# Changing a minibinder against dTDP-4-dehydrorhamnose 3,5-epimerase

Our target was a bacterial dTDP-4-dehydrorhamnose 3,5-epimerase.

Target sequence: MRFHQDDRGVRYCDIFPEIGKGDINVTIVYPGTIAAWHRHQKQDDYQIVVKGALKIGVCDKPKSEGGTVRWYFSSERSAKDGPIHIPAGMWHGSYNFTNEPAVLIYHITNKWDGTDEERMSIEDMGFDWRREMK

Starting binder sequence: MTLREWILAELGKTADWLNAVLDQEEEAKEVFAYMLDQVKGKLLAQNPGPEEIAEFDEIAAKLTGKFDAALARYLSDPDYTLDDIFEALKQ

A model of the two together, with the target as the first chain:
């Protein structure tokens, strides 16, 4: 990926490494929103936050089944490092822990067929998005 | 109120953002930097002169160093809290 910034604005070029099929989607995530957990069997996701900030979680299975979560902070600061890769079959979600909207752009490597989505509640997955302090 | 005091007050308004990431050192550093970017955006909206922008950047760099040190202590000391981090920033 290439990144350019000047007094006129910011440009992200060649964002997605597997762009040749599928779709590119934009989601605006409102402040305080946790949108989790979901997974797709037929697509990888490549996700980038170009405005605002999100906590992104990627997990193989529920905590009660011995699952572990990889947490990412994704924001306009980290966007220059390229998108986050979420392999097919991994549970994932996002949390806007800030008071401003976030703009998430993501590439799905196959066209969504209208049915390829599994969901699990935050409670059943068992990981704490809000994290209490010591 | 000095510029430093104003910056610390603005950081205090978003201190709870760190709760999401404090146990992950690199992510916590990135969130603190993002918080400073938001405060800088508020300064720039006031059309400051170049000297005030330079003063902001110098203060932000020093606060970043203090945050990094306090975060390391937070991660190694079970009794050190987010409030202790912010108290260290005020020094």

All the structures and binding outcomes here were computed rather than measured.

## Step 1: N to F at position 19, V to Y at 31, Q to E at 46, P to E at 78

What happened to predicted binding with these changes was that it went down. The binder's F19 still lay against target M133, and its Y31, on helix 2, against target F73 and F97. Neither glutamate made much contact, so the contacts did not explain the drop. The parent, meaning the best design so far, remained the starting binder.

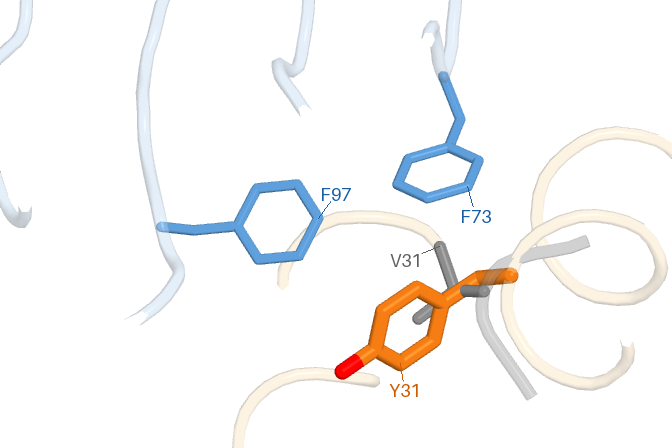
V to Y at position 31, with the old side chain gray, the new one orange, and target F73 and F97 blue. Each close-up shows one of several predicted models, with close polar atoms joined by dashes; a bond that most other predictions lack is treated as absent in the text.

## Step 2: W to V at position 17, Q to L at 24, E to V at 30, Q to R at 38

Looking at this set, the predicted verdict was strongly unfavorable, and the binder could not be placed reliably. In the parent, W17 on helix 1 rested on target F97 and T98, while binder E30 formed a salt bridge with target R77. Valine offers neither a broad ring nor a charge, so either loss could have mattered. The parent stayed.

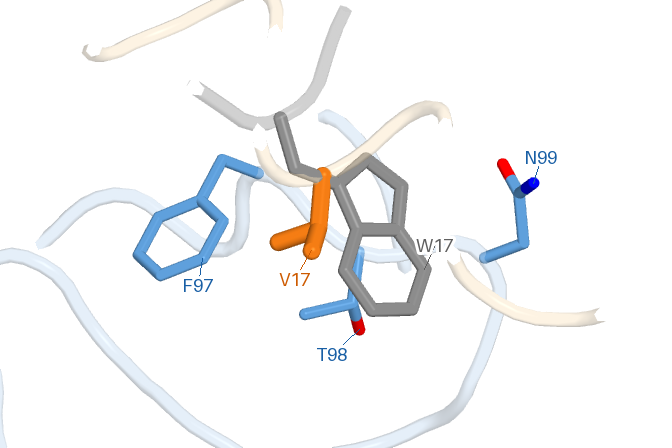
W to V at position 17, with target F97, T98 and N99.

## Step 3: D to K at position 23, A to V at 33, Y to L at 34, D to R at 37

So altered, the binder had a much looser predicted grip and was dropped. No dependable complex emerged. The parent's D23 and D37 had paired with target R131 and R77, so reversing their charges probably brought repulsion. Leucine also removed a ring that had covered target G52, A53 and F73.

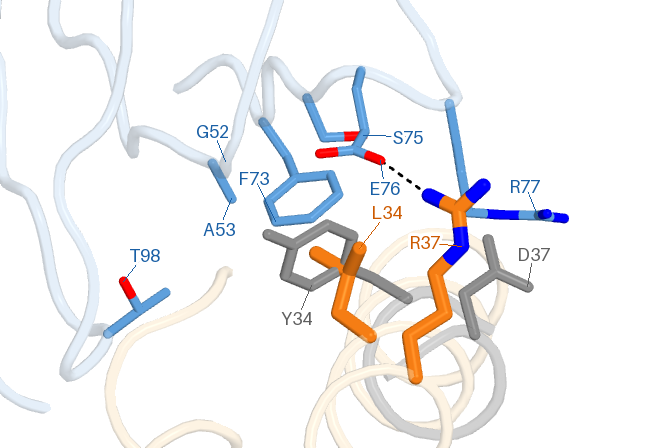
Y to L at position 34 and D to R at 37, with target G52, A53, F73 and R77.

## Step 4: W to E at position 17, E to L at 30, D to W at 37, L to I at 82

The annotation here was strongly affinity-reducing in prediction, and the binding geometry was unresolved. The binder had given up its W17 ring and both acidic partners of target R77, plausible causes that we could not separate. Nothing was carried forward.

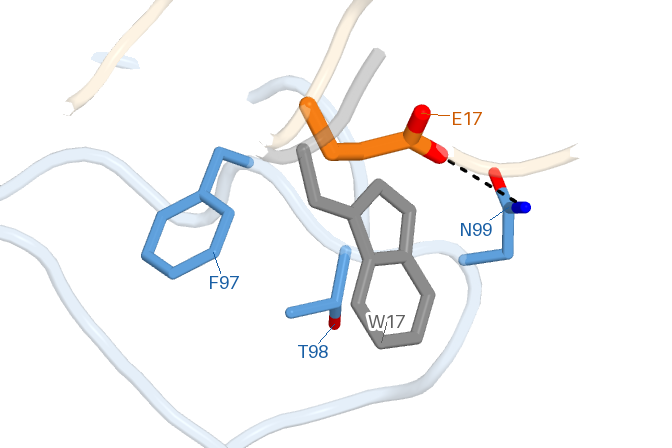
W to E at position 17, with target F97, T98 and N99.

## Step 5: A to T at position 33, D to P at 37, Y to H at 80

What these changes did to predicted binding was lower it, so the parent stood. Binder P37 still touched target R77 but lost the salt bridge, and proline may also have strained helix 2. In a binder loop, position 80 lost its backbone hydrogen bond to target K134.

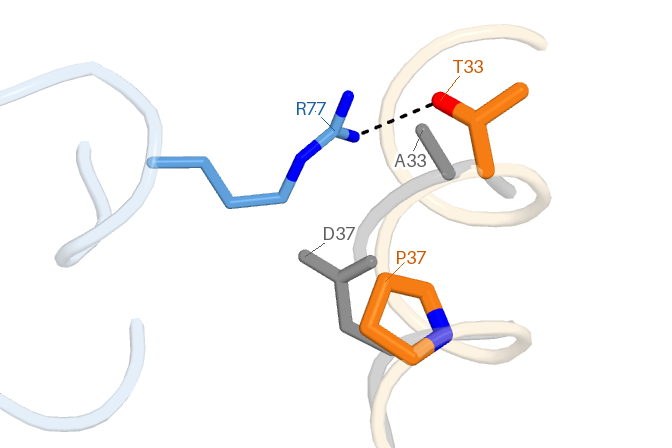
D to P at position 37 and A to T at 33, with target R77.

## Step 6: E to V at position 27, E to M at 30, A to M at 33, P to E at 78

For this combination, the computed binding verdict was neutral, and the parent was kept. Binder position 27 moved from target F73 to W71 and Y72. The binder's M30 held on to target F73 without bridging to R77, suggesting that this salt bridge was dispensable, or that its loss was offset.

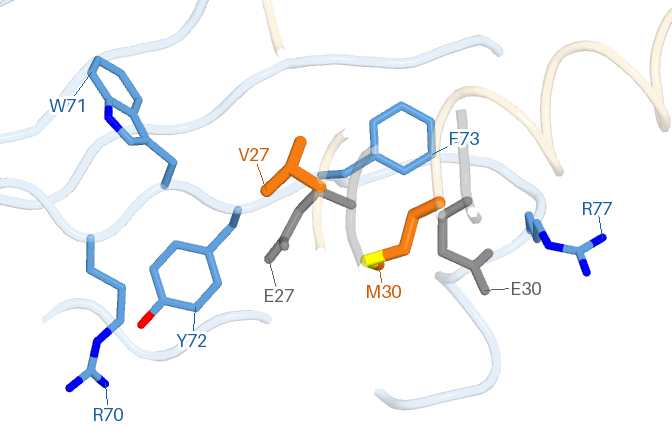
E to V at position 27 and E to M at 30, with target W71, Y72, F73 and R77.

## Step 7: W to Q at position 17, N to Q at 19, A to G at 33, Q to E at 46

These changes loosened the modelled grip sharply and were discarded. With no trustworthy structure, we could only infer why: flexible, polar glutamine seemed a poor substitute for tryptophan against target F97, though the other changes may have contributed.

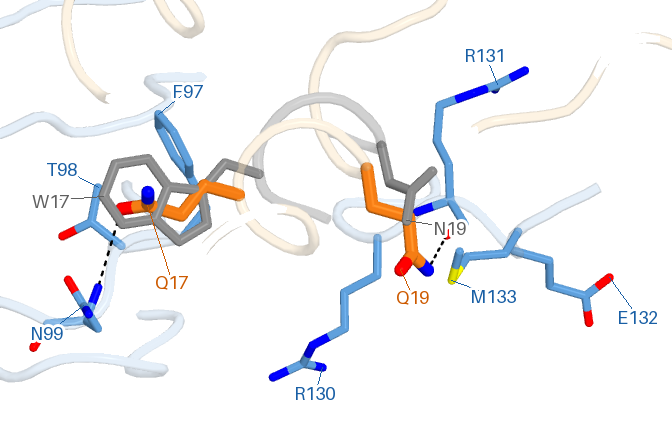
W to Q at position 17 and N to Q at 19, with target F97, T98, R131 and M133.

## Step 8: W to F at position 17, E to F at 30, D to Q at 37

The predicted annotation for this trio was strongly affinity-reducing, with the binder's placement uncertain. Phenylalanine kept a ring at binder position 17, but a smaller one, lacking the indole NH. Both acids facing target R77 went too, so that ring could not take the blame alone. The parent remained.

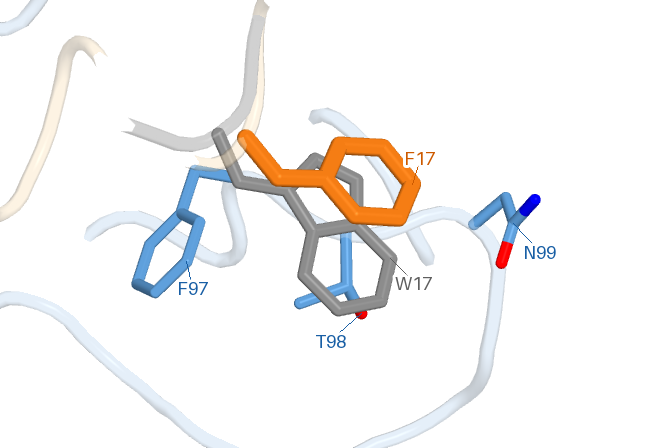
W to F at position 17, with target F97, T98 and N99.

## Step 9: W to S at position 17, A to M at 20, Y to R at 34, Y to H at 74

What happened to expected binding was that it fell steeply, leaving no credible complex and the same parent. The binder lost its rings at 17 and 34, and the new arginine may have been repelled by target R77.

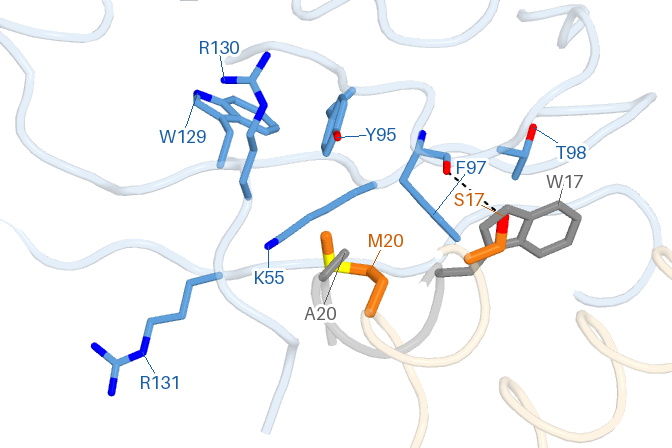
A to M at position 20 and W to S at 17, with target K55, Y95, F97 and T98.

## Step 10: N to F at position 19, A to N at 20, V to F at 21

Looking at these three neighbours, the predicted verdict was strongly favorable, and this became the parent. Binder V21, in the loop after helix 1, had made no lasting contact, whereas F21 reached target K55, W71, Y72, F73 and F97. A phenyl ring suits such an aromatic patch, making it the likeliest contributor, although it was never tried alone.

The binder's N20 added packing against target K55, and its F19 against target R131. Binder W17 and Q24 also gained hydrogen bonds to the target backbone at F97 and W71, respectively.

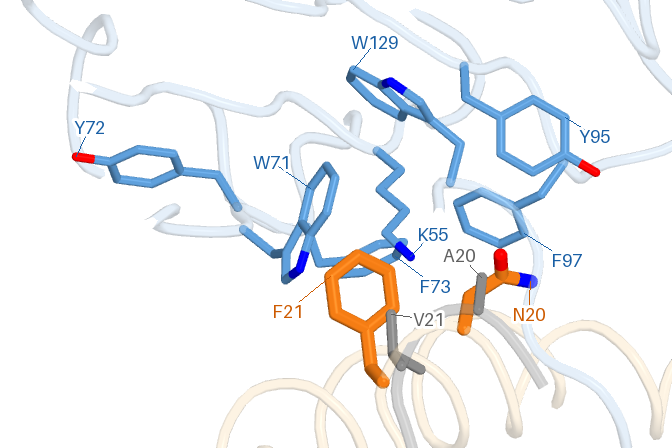
A to N at position 20 and V to F at 21, with target K55, W71, Y72, F73 and F97.

## Step 11: F to L at position 19, E to Q at 30, A to K at 33

Altered this way, the binder kept about the same predicted grip and did not replace the parent. Its L19 retained target M133 while releasing R131, and its K33 still lay against target R77. Binder Q30 kept target F73 but lost the salt bridge, again hinting that charge at 30 was optional.

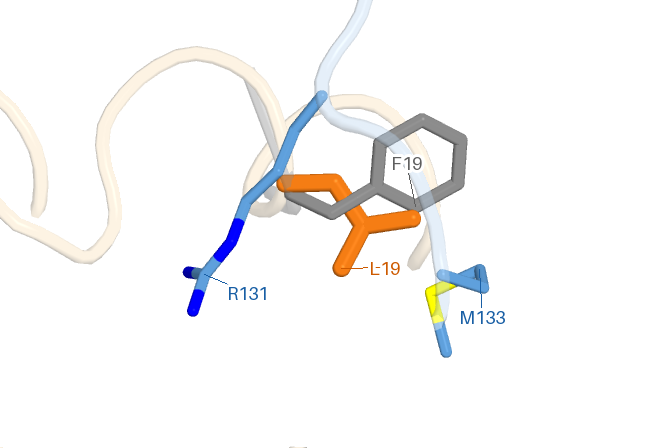
F to L at position 19, with target R131 and M133.

## Step 12: F to Q at position 19, V to I at 31, A to L at 33, D to Q at 37

This set earned a computed annotation of strongly affinity-reducing and was left behind. Binder Q19 only grazed target M133, and binder F21 lost target W71. The binder's Q37 traded the salt bridge with target R77 for a hydrogen bond to target E76, which may not have made up the difference.

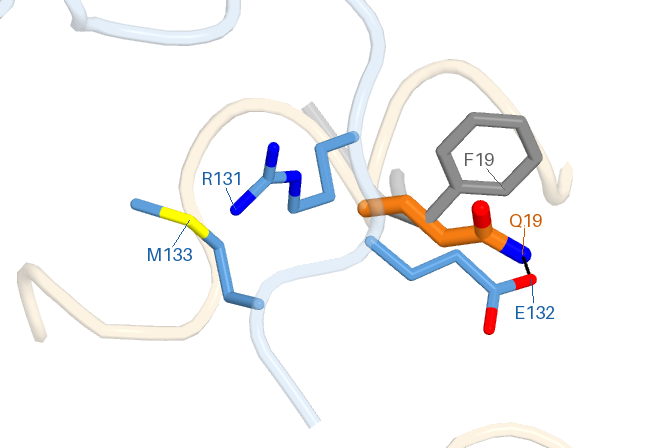
F to Q at position 19, with target R131, E132 and M133.

## Step 13: E to G at position 27, A to I at 33, Y to M at 80

What predicted binding did here was decline, so the parent held. Glycine left binder position 27 with no side chain to meet target F73, and may have made helix 2 more flexible. Farther along that helix, E30 lost its bridge to target R77 and Y34 its packing there.

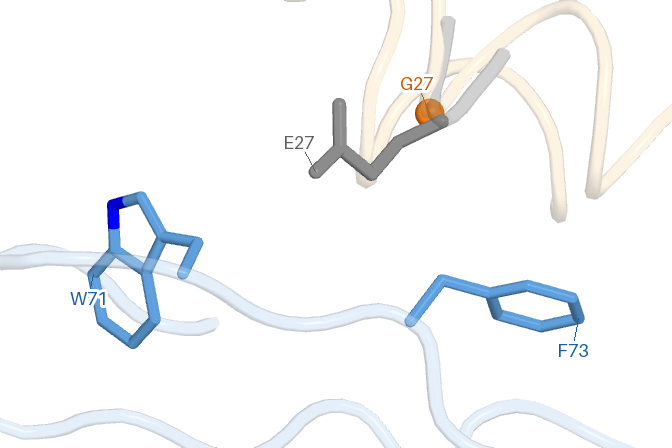
E to G at position 27, with target W71 and F73.

## Step 14: A to M at position 15, F to N at 19, A to G at 33, Y to F at 34

Taking these together, the modelled binding verdict was favorable, and all four passed into the new parent. The contacts offered little explanation: binder F34 touched the same target residues as tyrosine had, M15 stayed off the interface, and N19 and G33 made less contact than their predecessors. Binder T81 did pick up target K134. The return to asparagine suggested that a ring at 19 was unnecessary.

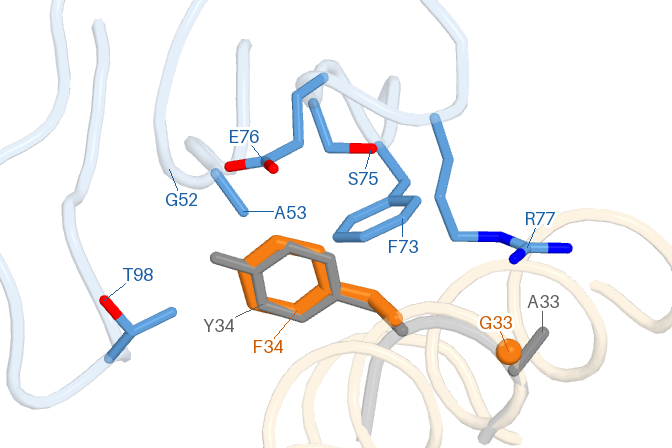
Y to F at position 34 and A to G at 33, with target G52, A53, F73 and R77.

## Step 15: N to Q at position 19, Q to N at 24, G to V at 33, Y to K at 80

With these alterations, the binder's expected grip slackened greatly, and the parent stayed. Its N24, one methylene shorter than glutamine, apparently could not reach the backbone of target W71. Binder F21 also lost target W71 and Y72, and binder position 80 its backbone hydrogen bond to target K134.

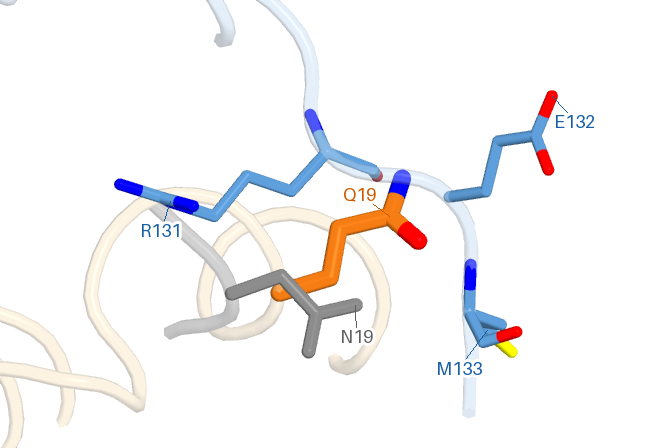
N to Q at position 19, with target R131, E132 and M133.

## Step 16: E to N at position 30, F to W at 34, D to E at 37, Y to F at 80

The predicted annotation was affinity-neutral, so the parent was retained. Binder W34 covered the same patch, adding target T98 and a hydrogen bond to target E76. The binder's E37 preserved a salt bridge to target R77, while its N30 lost one. Conserving the ring and one acid may have been enough.

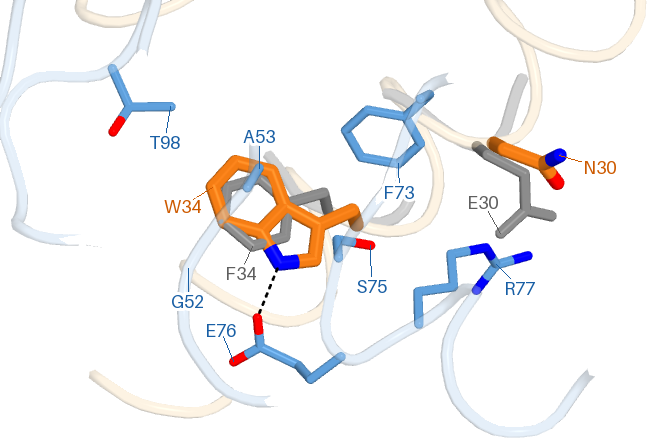
F to W at position 34 and E to N at 30, with target F73, E76, R77 and T98.

## Step 17: F to V at position 21, E to Q at 30, D to N at 79

What happened to computed binding was a large drop, and the variant was set aside. Binder V21 merely brushed target K55 and W71, abandoning Y72, F73 and F97. Since glutamine at 30 had been tolerated in step 11, the missing ring was the leading suspect.

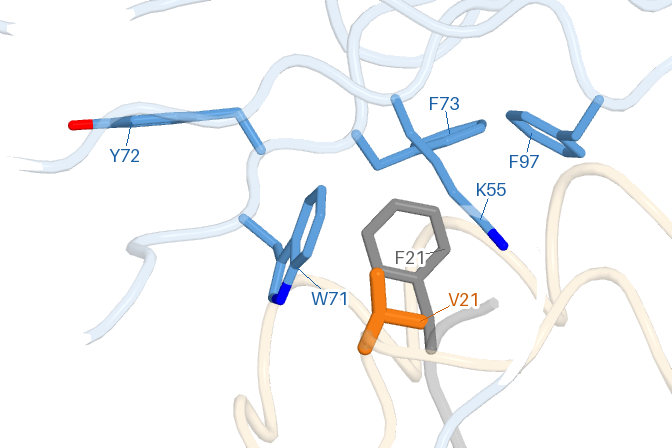
F to V at position 21, with target K55, W71, Y72, F73 and F97.

## Step 18: N to P at position 20, F to V at 21, F to Y at 34

Looking at this group, the predicted verdict was strongly unfavorable, and the parent stood. Binder P20 and Y34 kept their predecessors' contacts, but V21 had no stable partner. The hydrogen bonds from binder W17 and Q24 vanished as well, consistent with F21 helping to seat that whole stretch.

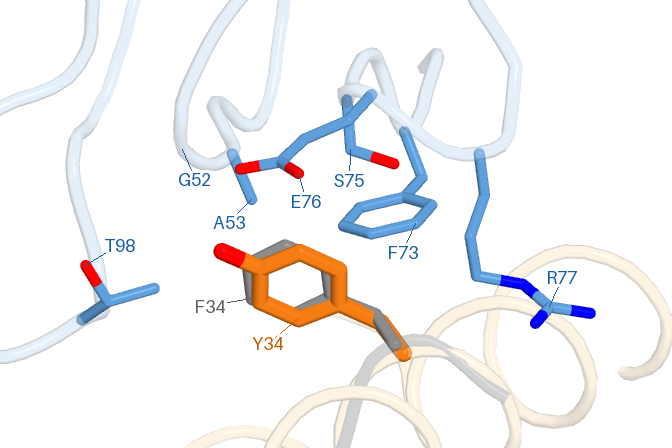
F to Y at position 34, with target G52, A53, F73 and R77.

## The resulting design and what the target wanted

The best design came from step 14, and its predicted binding was far better than the starting binder's. It carried A to M at position 15, A to N at 20, V to F at 21, A to G at 33 and Y to F at 34.

Final sequence: MTLREWILAELGKTMDWLNNFLDQEEEAKEVFGFMLDQVKGKLLAQNPGPEEIAEFDEIAAKLTGKFDAALARYLSDPDYTLDDIFEALKQ

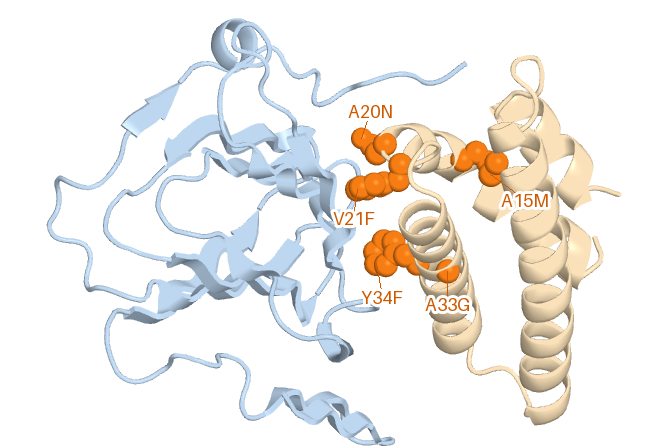
The whole final complex, with the target pale blue, the binder pale orange and side chains that differ from the start as orange spheres.

So what did the predictions favor? Changes always came in groups, so each preference was an inference. Above all, they favored binder rings on the target's aromatic strands and nearby loops: W17 against target F97, F21 against target W71, Y72, F73 and F97, and F, Y or W at 34 against target G52, A53 and F73.

Around that core, they favored acids at binder positions 23 and 37, facing target R131 and R77, and glutamine at 24 to reach the backbone of target W71. The binder's backbone at 74, 77, 78 and 80 held target K134. Binder positions 30 and 33 were more forgiving, and 19 accepted N, F or L.

The predictions argued against shrinking W17 or F21, removing the ring at 34, and putting positive charges in place of the acids at 23 and 37. Glutamine at 19, glycine at 27 and proline at 37 also appeared only in designs predicted to bind more weakly.